The starting design is a 66-residue minibinder that lays its first helix, with part of an adjoining sheet, against the bacterial 16S rRNA (guanine(966)-N(2))-methyltransferase RsmD. All structures and outcomes described here come from structure prediction, and none rests on a binding measurement.

Target sequence: MRIIAGQYKGRRLKTLDGLQVRPTSDRLRETVFNILAPRIVEARVLDLCAGSGAMGIEALSRGAAFVTFIEQNRRAHQTISDNLKHCGIIDSVRVINRDALTALKYLGEHGAQFDLMYFDPPYDAEVYSPVLWLIAKSRLLAADGWLLVEHRRSSPLPESYGALSRFRELPQGETQLSFYRCNTEEGN

Starting binder sequence: RVLTAEEAFDLFDAALDELLEAEDLEDLEIISAFDRENPDGSGRFIITYFPNGDDDDERRLVFEYR

The two are predicted to dock like this:
């Protein structure tokens, strides 16, 4: 697996369980960041269920201001740290070794906000609804921020979670990326 | 009575806050699961946890909705 563009382009990243790159994930990552290009520079980014950290490191490479990585699995958490070190990334990052819900509550209590959130849990984790409801009822997502959720196409997600509404879908093989944002209340 | 998804989430969220305040975070392992949304839109939120880090003492709170 390699960083696709930006400051760290071509840097090789460690993967979990000896796998280099999943073909769908590489293609999806390239497509995602082409879509995100107008929004990535100076963005505050959350890589939620970060795995190897490829999404968050790509964001930094392309000019994100700060990336928070959340990863519950200890080996994956160490892989993120190793990849950051290999890229020479020493600041503009925070790595949290906790489950998604606990980490999000901590971040919310400390007033964190994000312009871009990427959420890619293991497909069988069954955490989509509680995490998306938590984000919807919090201030974690900036008013003009985007939440991107990777899930199976065969397991569609709801169109909305309160004020958090899906505005774009991107199918890629058996995977779908769903894009959410907060609606502004109409009663101005 | 029957809860909506949002109402069930609110109870789930309040219960999670209470657990986090009452337990040492280092001794508490929280596993949250959502079995899946059924085709009719019903489902459940689940907190699975181990008080005092005791993996022989698994407990669950379940919040169902329709």
């Amino acid at each position: 697996m390699r960083i696709i563009a930006g400051q760290y382009k071509g840097r090789r990243l460690k993967t979990l369980d000896g796998l280099q790159v999943r073909p769908t994930s590489d293609r999806l990552r390239e497509t995602v960041f082409n879509i995100l290009a107008p929004r990535i520079v100076e963005a505050r980014v959350l890589d939620l269920c970060a795995g190897s950290g490829a999404m968050g490191i790509e964001a930094l490479s392309r000019g994100a201001a700060f990336v928070t990585f959340i990863e519950q699995n200890r080996r994956a958490h160490q892989t993120i740290s190793d990849n950051l070190k290999h890229c020479g990334i020493i600041d503009s990052v925070r790595v949290i070794n906790r489950d998604a819900l606990t980490a999000l509550k901590y971040l919310g209590e400390h007033g964190a906000q994000f312009d871009l959130m990427y959420f890619d849990p293991p497909y069988d984790a069954e955490v989509y609804s509680p995490v998306l409801w938590l984000i919807a009822k919090s201030r974690l997502l900036a008013a003009d921020g985007w939440l991107l959720v990777e899930h199976r196409r065969s397991s569609p997600l709801p169109e909305s979670y309160g004020a958090l509404s899906r505005f774009r879908e991107l199918p890629q093989g058996e995977t779908q990326l769903s894009f959410y944002r907060c609606n502004t209340e109409e009663g101005n | 009575r029957v809860l909506t998804a949002e109402e069930a989430f609110d109870l789930f969220d309040a219960a999670l806050d209470e657990l986090l305040e009452a337990e040492d975070l280092e001794d508490l392992e929280i596993i949250s699961a959502f079995d899946r949304e059924n085709p009719d839109g019903s489902g459940r939120f689940i907190i699975t946890y181990f008080p005092n880090g005791d993996d022989d003492d698994e407990r669950r709170l379940v919040f169902e909705y329709r």

Binder F9 rests on target P130, W133, L134 and K137, and binder F12 on target L101 and P130. From the second strand, binder F45 covers target S129, P130 and W133. Around these rings, binder E6 and D10 form salt bridges with target K137, and E6 also lies against W133. Further along the helix, binder D13 and D17 pair with target K105, while L16 and L20 pack against it. Every change below is made to the binder, on the running best, which is initially this design.

The A33P/F34Y/F45T variant is predicted to bind far more weakly than the running best. Binder A33 and F34 originally graze the loop around target E126, but the variant cannot be placed reliably. Proline may disturb the first strand, and threonine cannot cover target P130 and W133 as F45 does, though the individual effects are unresolved. The changes are dropped.

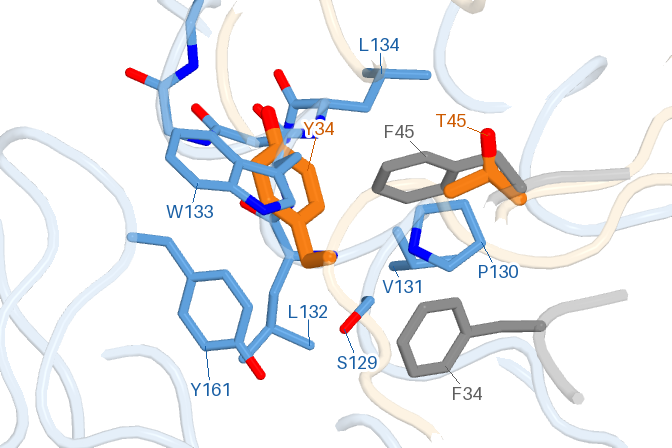
F34Y and F45T near target S129, P130 and W133, with the variant overlaid on the earlier pose, old side chains in gray, new ones in orange and target residues in blue. Throughout, dashed lines are the polar contacts of just the one model drawn; the text goes by what most predictions agree on, which may be fewer bonds.

With E6D/F9E/F12Y/F45L in the binder, predicted affinity falls steeply. No dependable pose remains, and the set is discarded. It alters all three interface phenylalanines and shortens the acid that reaches target K137. A charge in place of F9, against nonpolar target P130 and L134, is a plausible cause but is not tested alone.

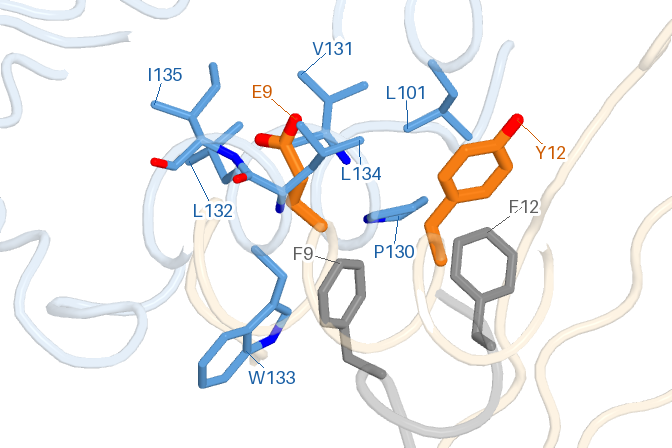
F9E and F12Y, overlaid on the earlier pose, with target L101, P130, W133 and L134.

For modelled binding, F12A is strongly detrimental. The ring spans target L101 and P130, and with only a methyl group there the model finds no convincing complex. This single change suggests that the position needs nonpolar bulk, and F12 stays.

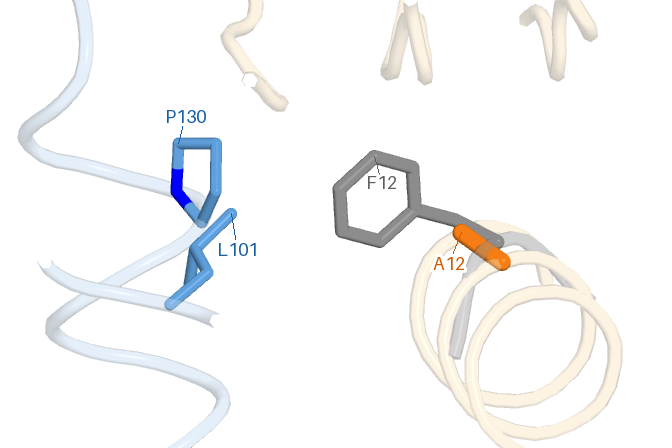
F12A beside target L101 and P130.

Against the running best, D35K is expected to bind much more weakly. Binder D35 only brushes target E126, and although lysine might seem a natural partner for that acid, the variant has no reliable placement. The long, charged side chain may fit poorly so near the target loop. It is not kept.

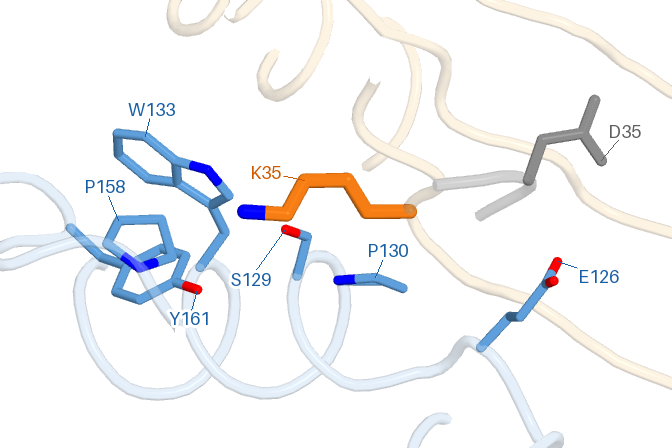
D35K, overlaid on the earlier pose, near target E126, S129 and P130.

When D13N/L16T/L20F/F45Q is introduced, computed affinity drops sharply. The complex becomes uncertain, and the set is rejected. The first three changes rework the salt bridge and packing around target K105, while the fourth puts a polar amide where a ring covers target P130 and W133. Either region could be responsible.

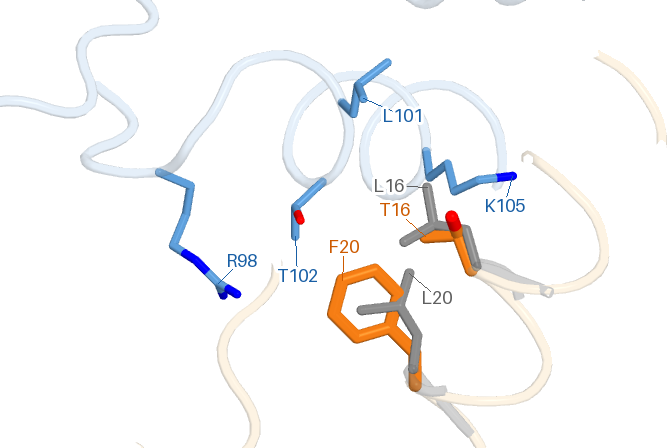
L16T and L20F, overlaid on the earlier pose, with target R98, L101, T102 and K105.

F9M/F12Y/L20H is predicted to be highly unfavorable for binding. The model cannot settle on a pose, so the starting design stands. Methionine lacks the flat face that F9 presents to the target, tyrosine adds a hydroxyl near target L101 and P130, and histidine makes the contact with target K105 more polar. Any of these could contribute.

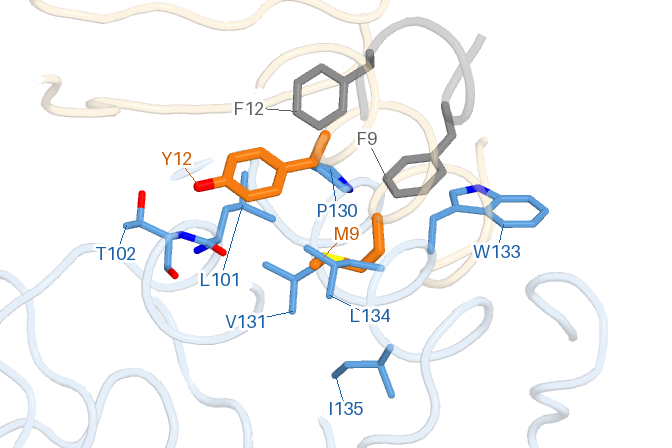
F9M and F12Y, overlaid on the earlier pose, with target L101, P130, W133 and L134.

The D35A variant is predicted to bind more tightly than the running best. Where aspartate hardly meets target E126, alanine makes a backbone-to-backbone hydrogen bond with it and packs against target P130. Neighboring binder R36 also gains a salt bridge to E126. Given the lysine result, the likely explanation is that a small, uncharged side chain lets the strand approach the loop. D35A is carried forward.

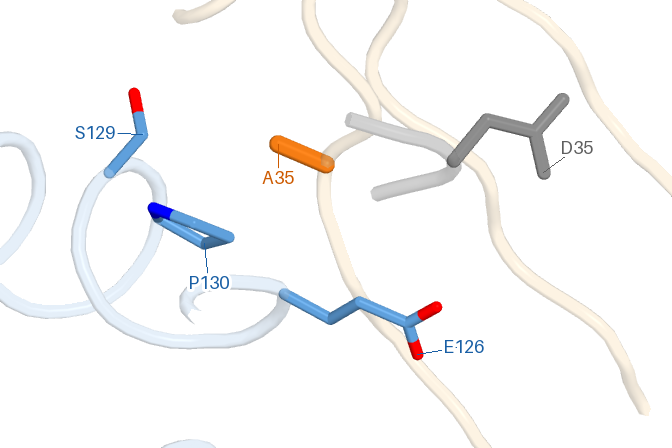
D35A with target E126, S129 and P130, the old binder overlaid on the new pose.

On adding D24K/E26P/E37D, predicted affinity holds. Binder positions 24 and 26 have no persistent target contact before or after. D37 hydrogen-bonds to target S129, which E37 only skims, but the set brings no net benefit and is not adopted.

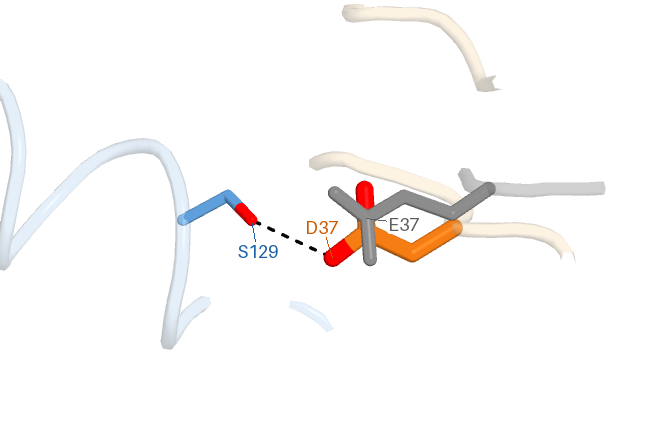
E37D beside target S129.

For computed binding, T48R is strongly beneficial. Neither threonine nor arginine at this second-strand position keeps contact with the target. Binder R36 now packs against target E126, but the contacts do not account for so large a gain. An indirect effect on the sheet of this very acidic binder is possible. T48R joins the running best.

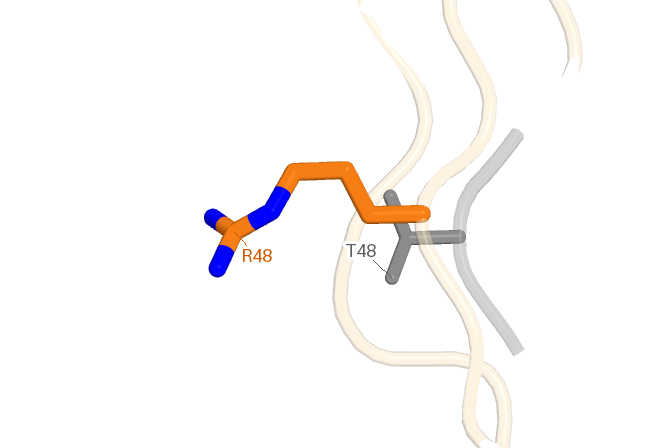
T48R, with no target residue close enough to be drawn.

Relative to the running best, A5V/F34P/A35S/F45M is modelled as a far weaker binder. V5 touches target W133 as alanine does, but the sheet loosens its hold. P34 no longer packs against target E126, S35 loses the backbone hydrogen bond and the contact with target P130, and M45 only grazes target S129 and W133. A hydrogen bond from binder E37 to S129 also disappears, while binder E6 gains packing on target K137. The losses cannot be assigned to one change, and the set is dropped.

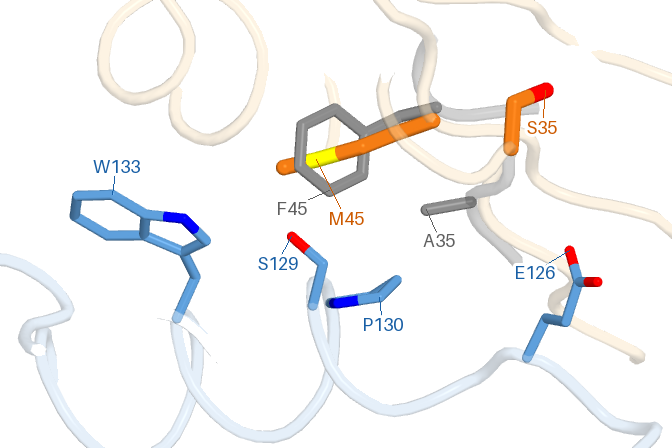
A35S and F45M with target E126, S129, P130 and W133.

With F34T alone, expected affinity falls a long way. In the running best, F34 packs against target E126, whereas the threonine variant has no credible pose. Threonine generally suits strands, so the loss probably reflects the missing ring, either at the interface or within the binder's fold. F34 is retained.

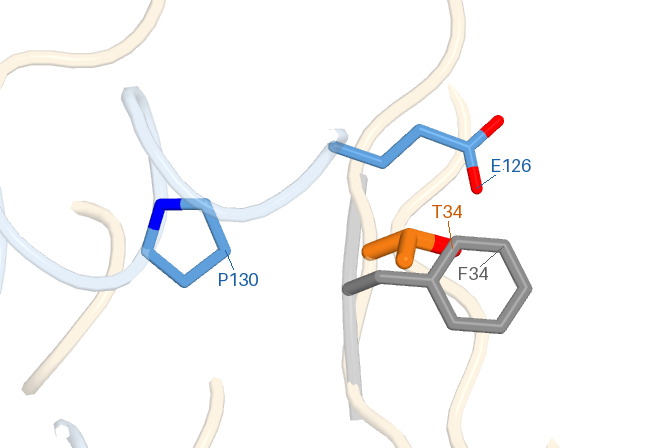
F34T, overlaid on the earlier pose, near target E126 and P130.

D13A is roughly neutral for predicted binding. The salt bridge to target K105 gives way to a marginal contact, perhaps tolerated because binder D17 can still pair with that lysine. The running best keeps D13.

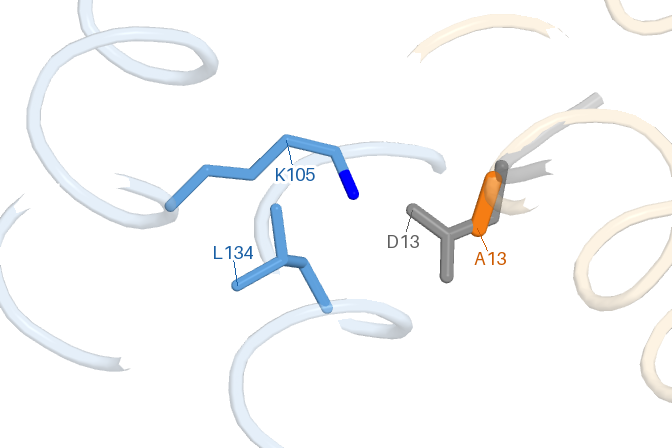
D13A with target K105 and L134.

The A33L/F50T/D55P variant is computed to bind more tightly than the running best. Binder A33 scarcely reaches target L101 and V127, while leucine packs against L101, extending the nonpolar contact made by binder F12. Positions 50 and 55 have no lasting target contact in either form. The leucine offers the most visible explanation, but it is not isolated, and all three changes are carried forward.

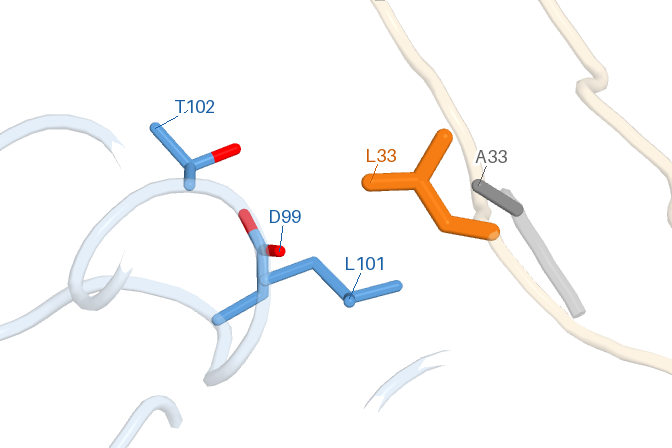
A33L near target D99, L101 and T102.

When A5E/D13E/D24A/L33A goes into the binder, modelled affinity stays about level. E5 keeps alanine's packing on target W133 and adds hydrogen bonds to target S129 and W133. E13 preserves the salt bridge to target K105, position 24 remains out of contact, and binder E6 gains packing on target K137. Meanwhile, A33 gives up the packing on target L101, and binder L16 loses its packing on K105. Gains and losses may cancel, and the set is not adopted.

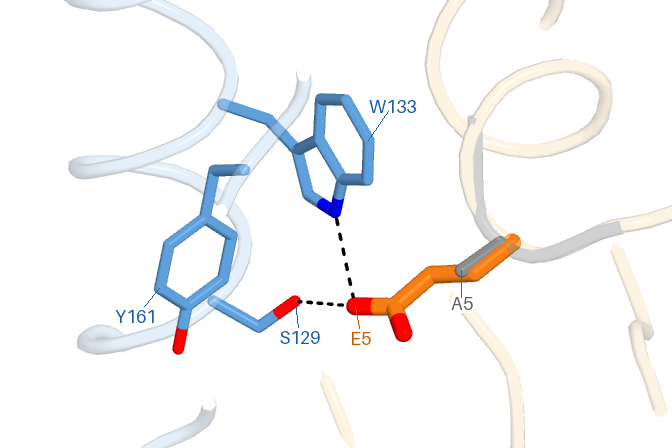
A5E with target S129, W133 and Y161.

For predicted binding, E23D makes little difference. In the running best, binder E23 forms a salt bridge with target R98, which the shorter aspartate does not maintain. This pair at the edge of the interface appears to contribute little. E23 stays.

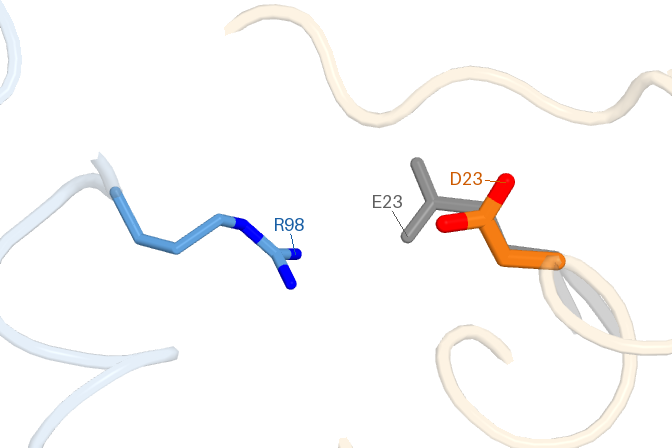
E23D beside target R98.

Compared with the running best, E6Q is predicted to bind much more weakly. Binder E6 lies against target W133 and pairs with target K137, and the glutamine variant cannot be positioned with confidence. Because glutamine is nearly the same size, the negative charge is probably what matters here. The change is rejected.

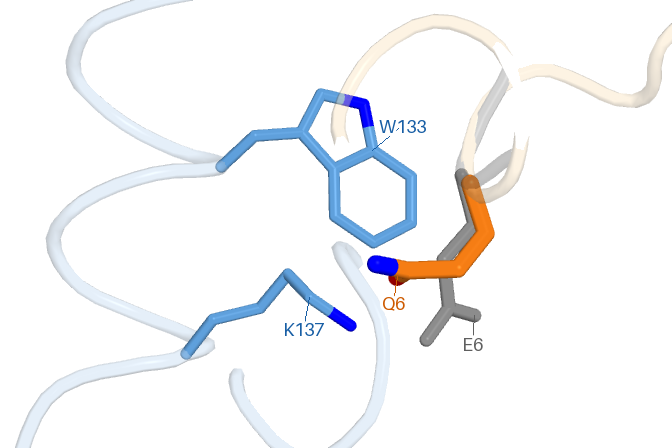
E6Q, overlaid on the earlier pose, with target W133 and K137.

With A5E/L25R/D27E/S32K in place, computed affinity rises. E5 adds a hydrogen bond to target W133 while still packing against it. K32 forms a salt bridge with target E126, where serine has no sustained contact, and positions 25 and 27 stay clear of the target. Both new interactions are plausible contributors, though A5E also appears in an earlier neutral set and neither is tested alone. All four changes enter the running best.

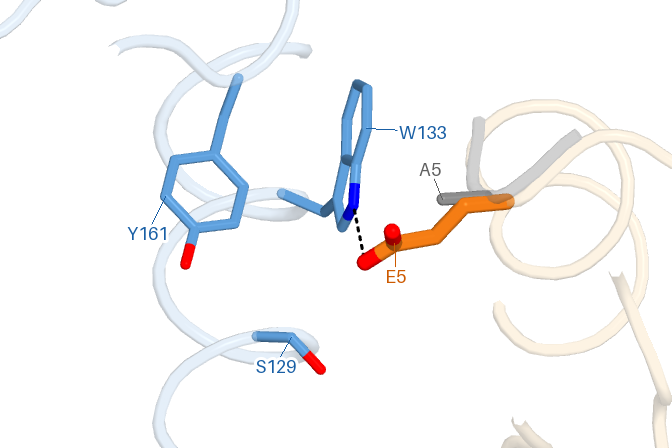
A5E near target S129, W133 and Y161.

D17S is about neutral for expected binding. Binder D17 pairs with target K105 but also sits near the like charge of target E109. Serine hydrogen-bonds to K105 instead, so relief of that repulsion may offset the lost salt bridge. The change is not kept.

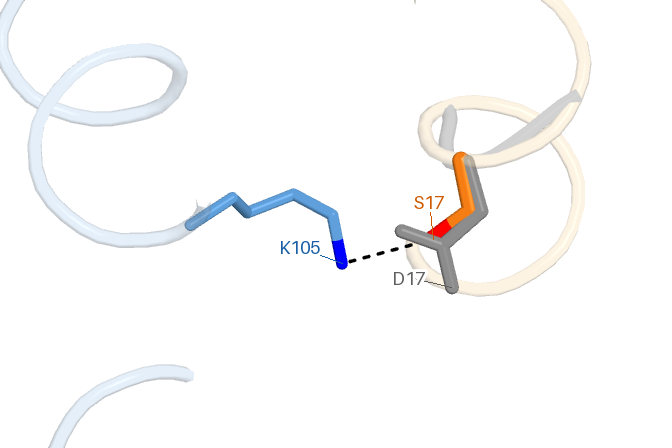
D17S beside target K105.

The best design overall carries A5E/L25R/D27E/S32K/A33L/D35A/T48R/F50T/D55P. It has a confidently modelled interface and is predicted to bind far more tightly than the starting design.

Final binder sequence: RVLTEEEAFDLFDAALDELLEAEDREELEIIKLFARENPDGSGRFIIRYTPNGDPDDERRLVFEYR

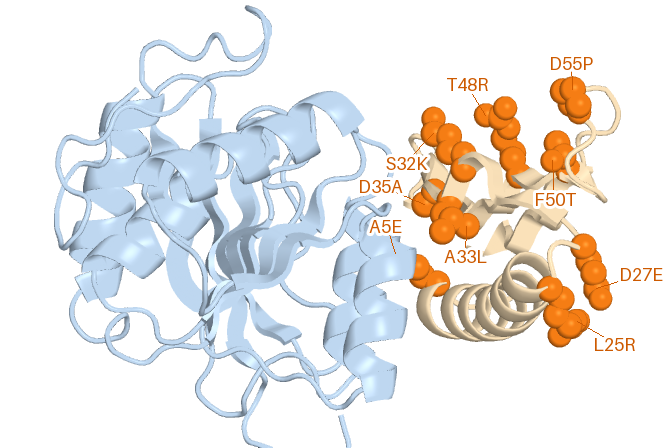
The whole final complex, with the target in pale blue, the binder in pale orange and side chains that differ from the start as orange spheres.

The predictions favor a binder that covers target L101, P130, W133 and L134 with large nonpolar side chains, here F9, F12 and F45. The evidence is direct for F12, whereas F9 and F45 are replaced only in combinations, all of them unfavorable. Beside this patch, the models favor glutamate at binder position 6, facing target K137. Along the loop at target E126, they favor phenylalanine at binder position 34 and alanine at 35, which allows backbone pairing, with R36 and K32 supplying positive charge. Binder L33 and E5 add contacts whose separate value is uncertain, and R48 is favored without touching the target. The salt bridges to target K105 and R98 are more forgiving when altered singly. The predictions argue against shrinking the interface rings, neutralizing E6 or placing a charged side chain at position 35.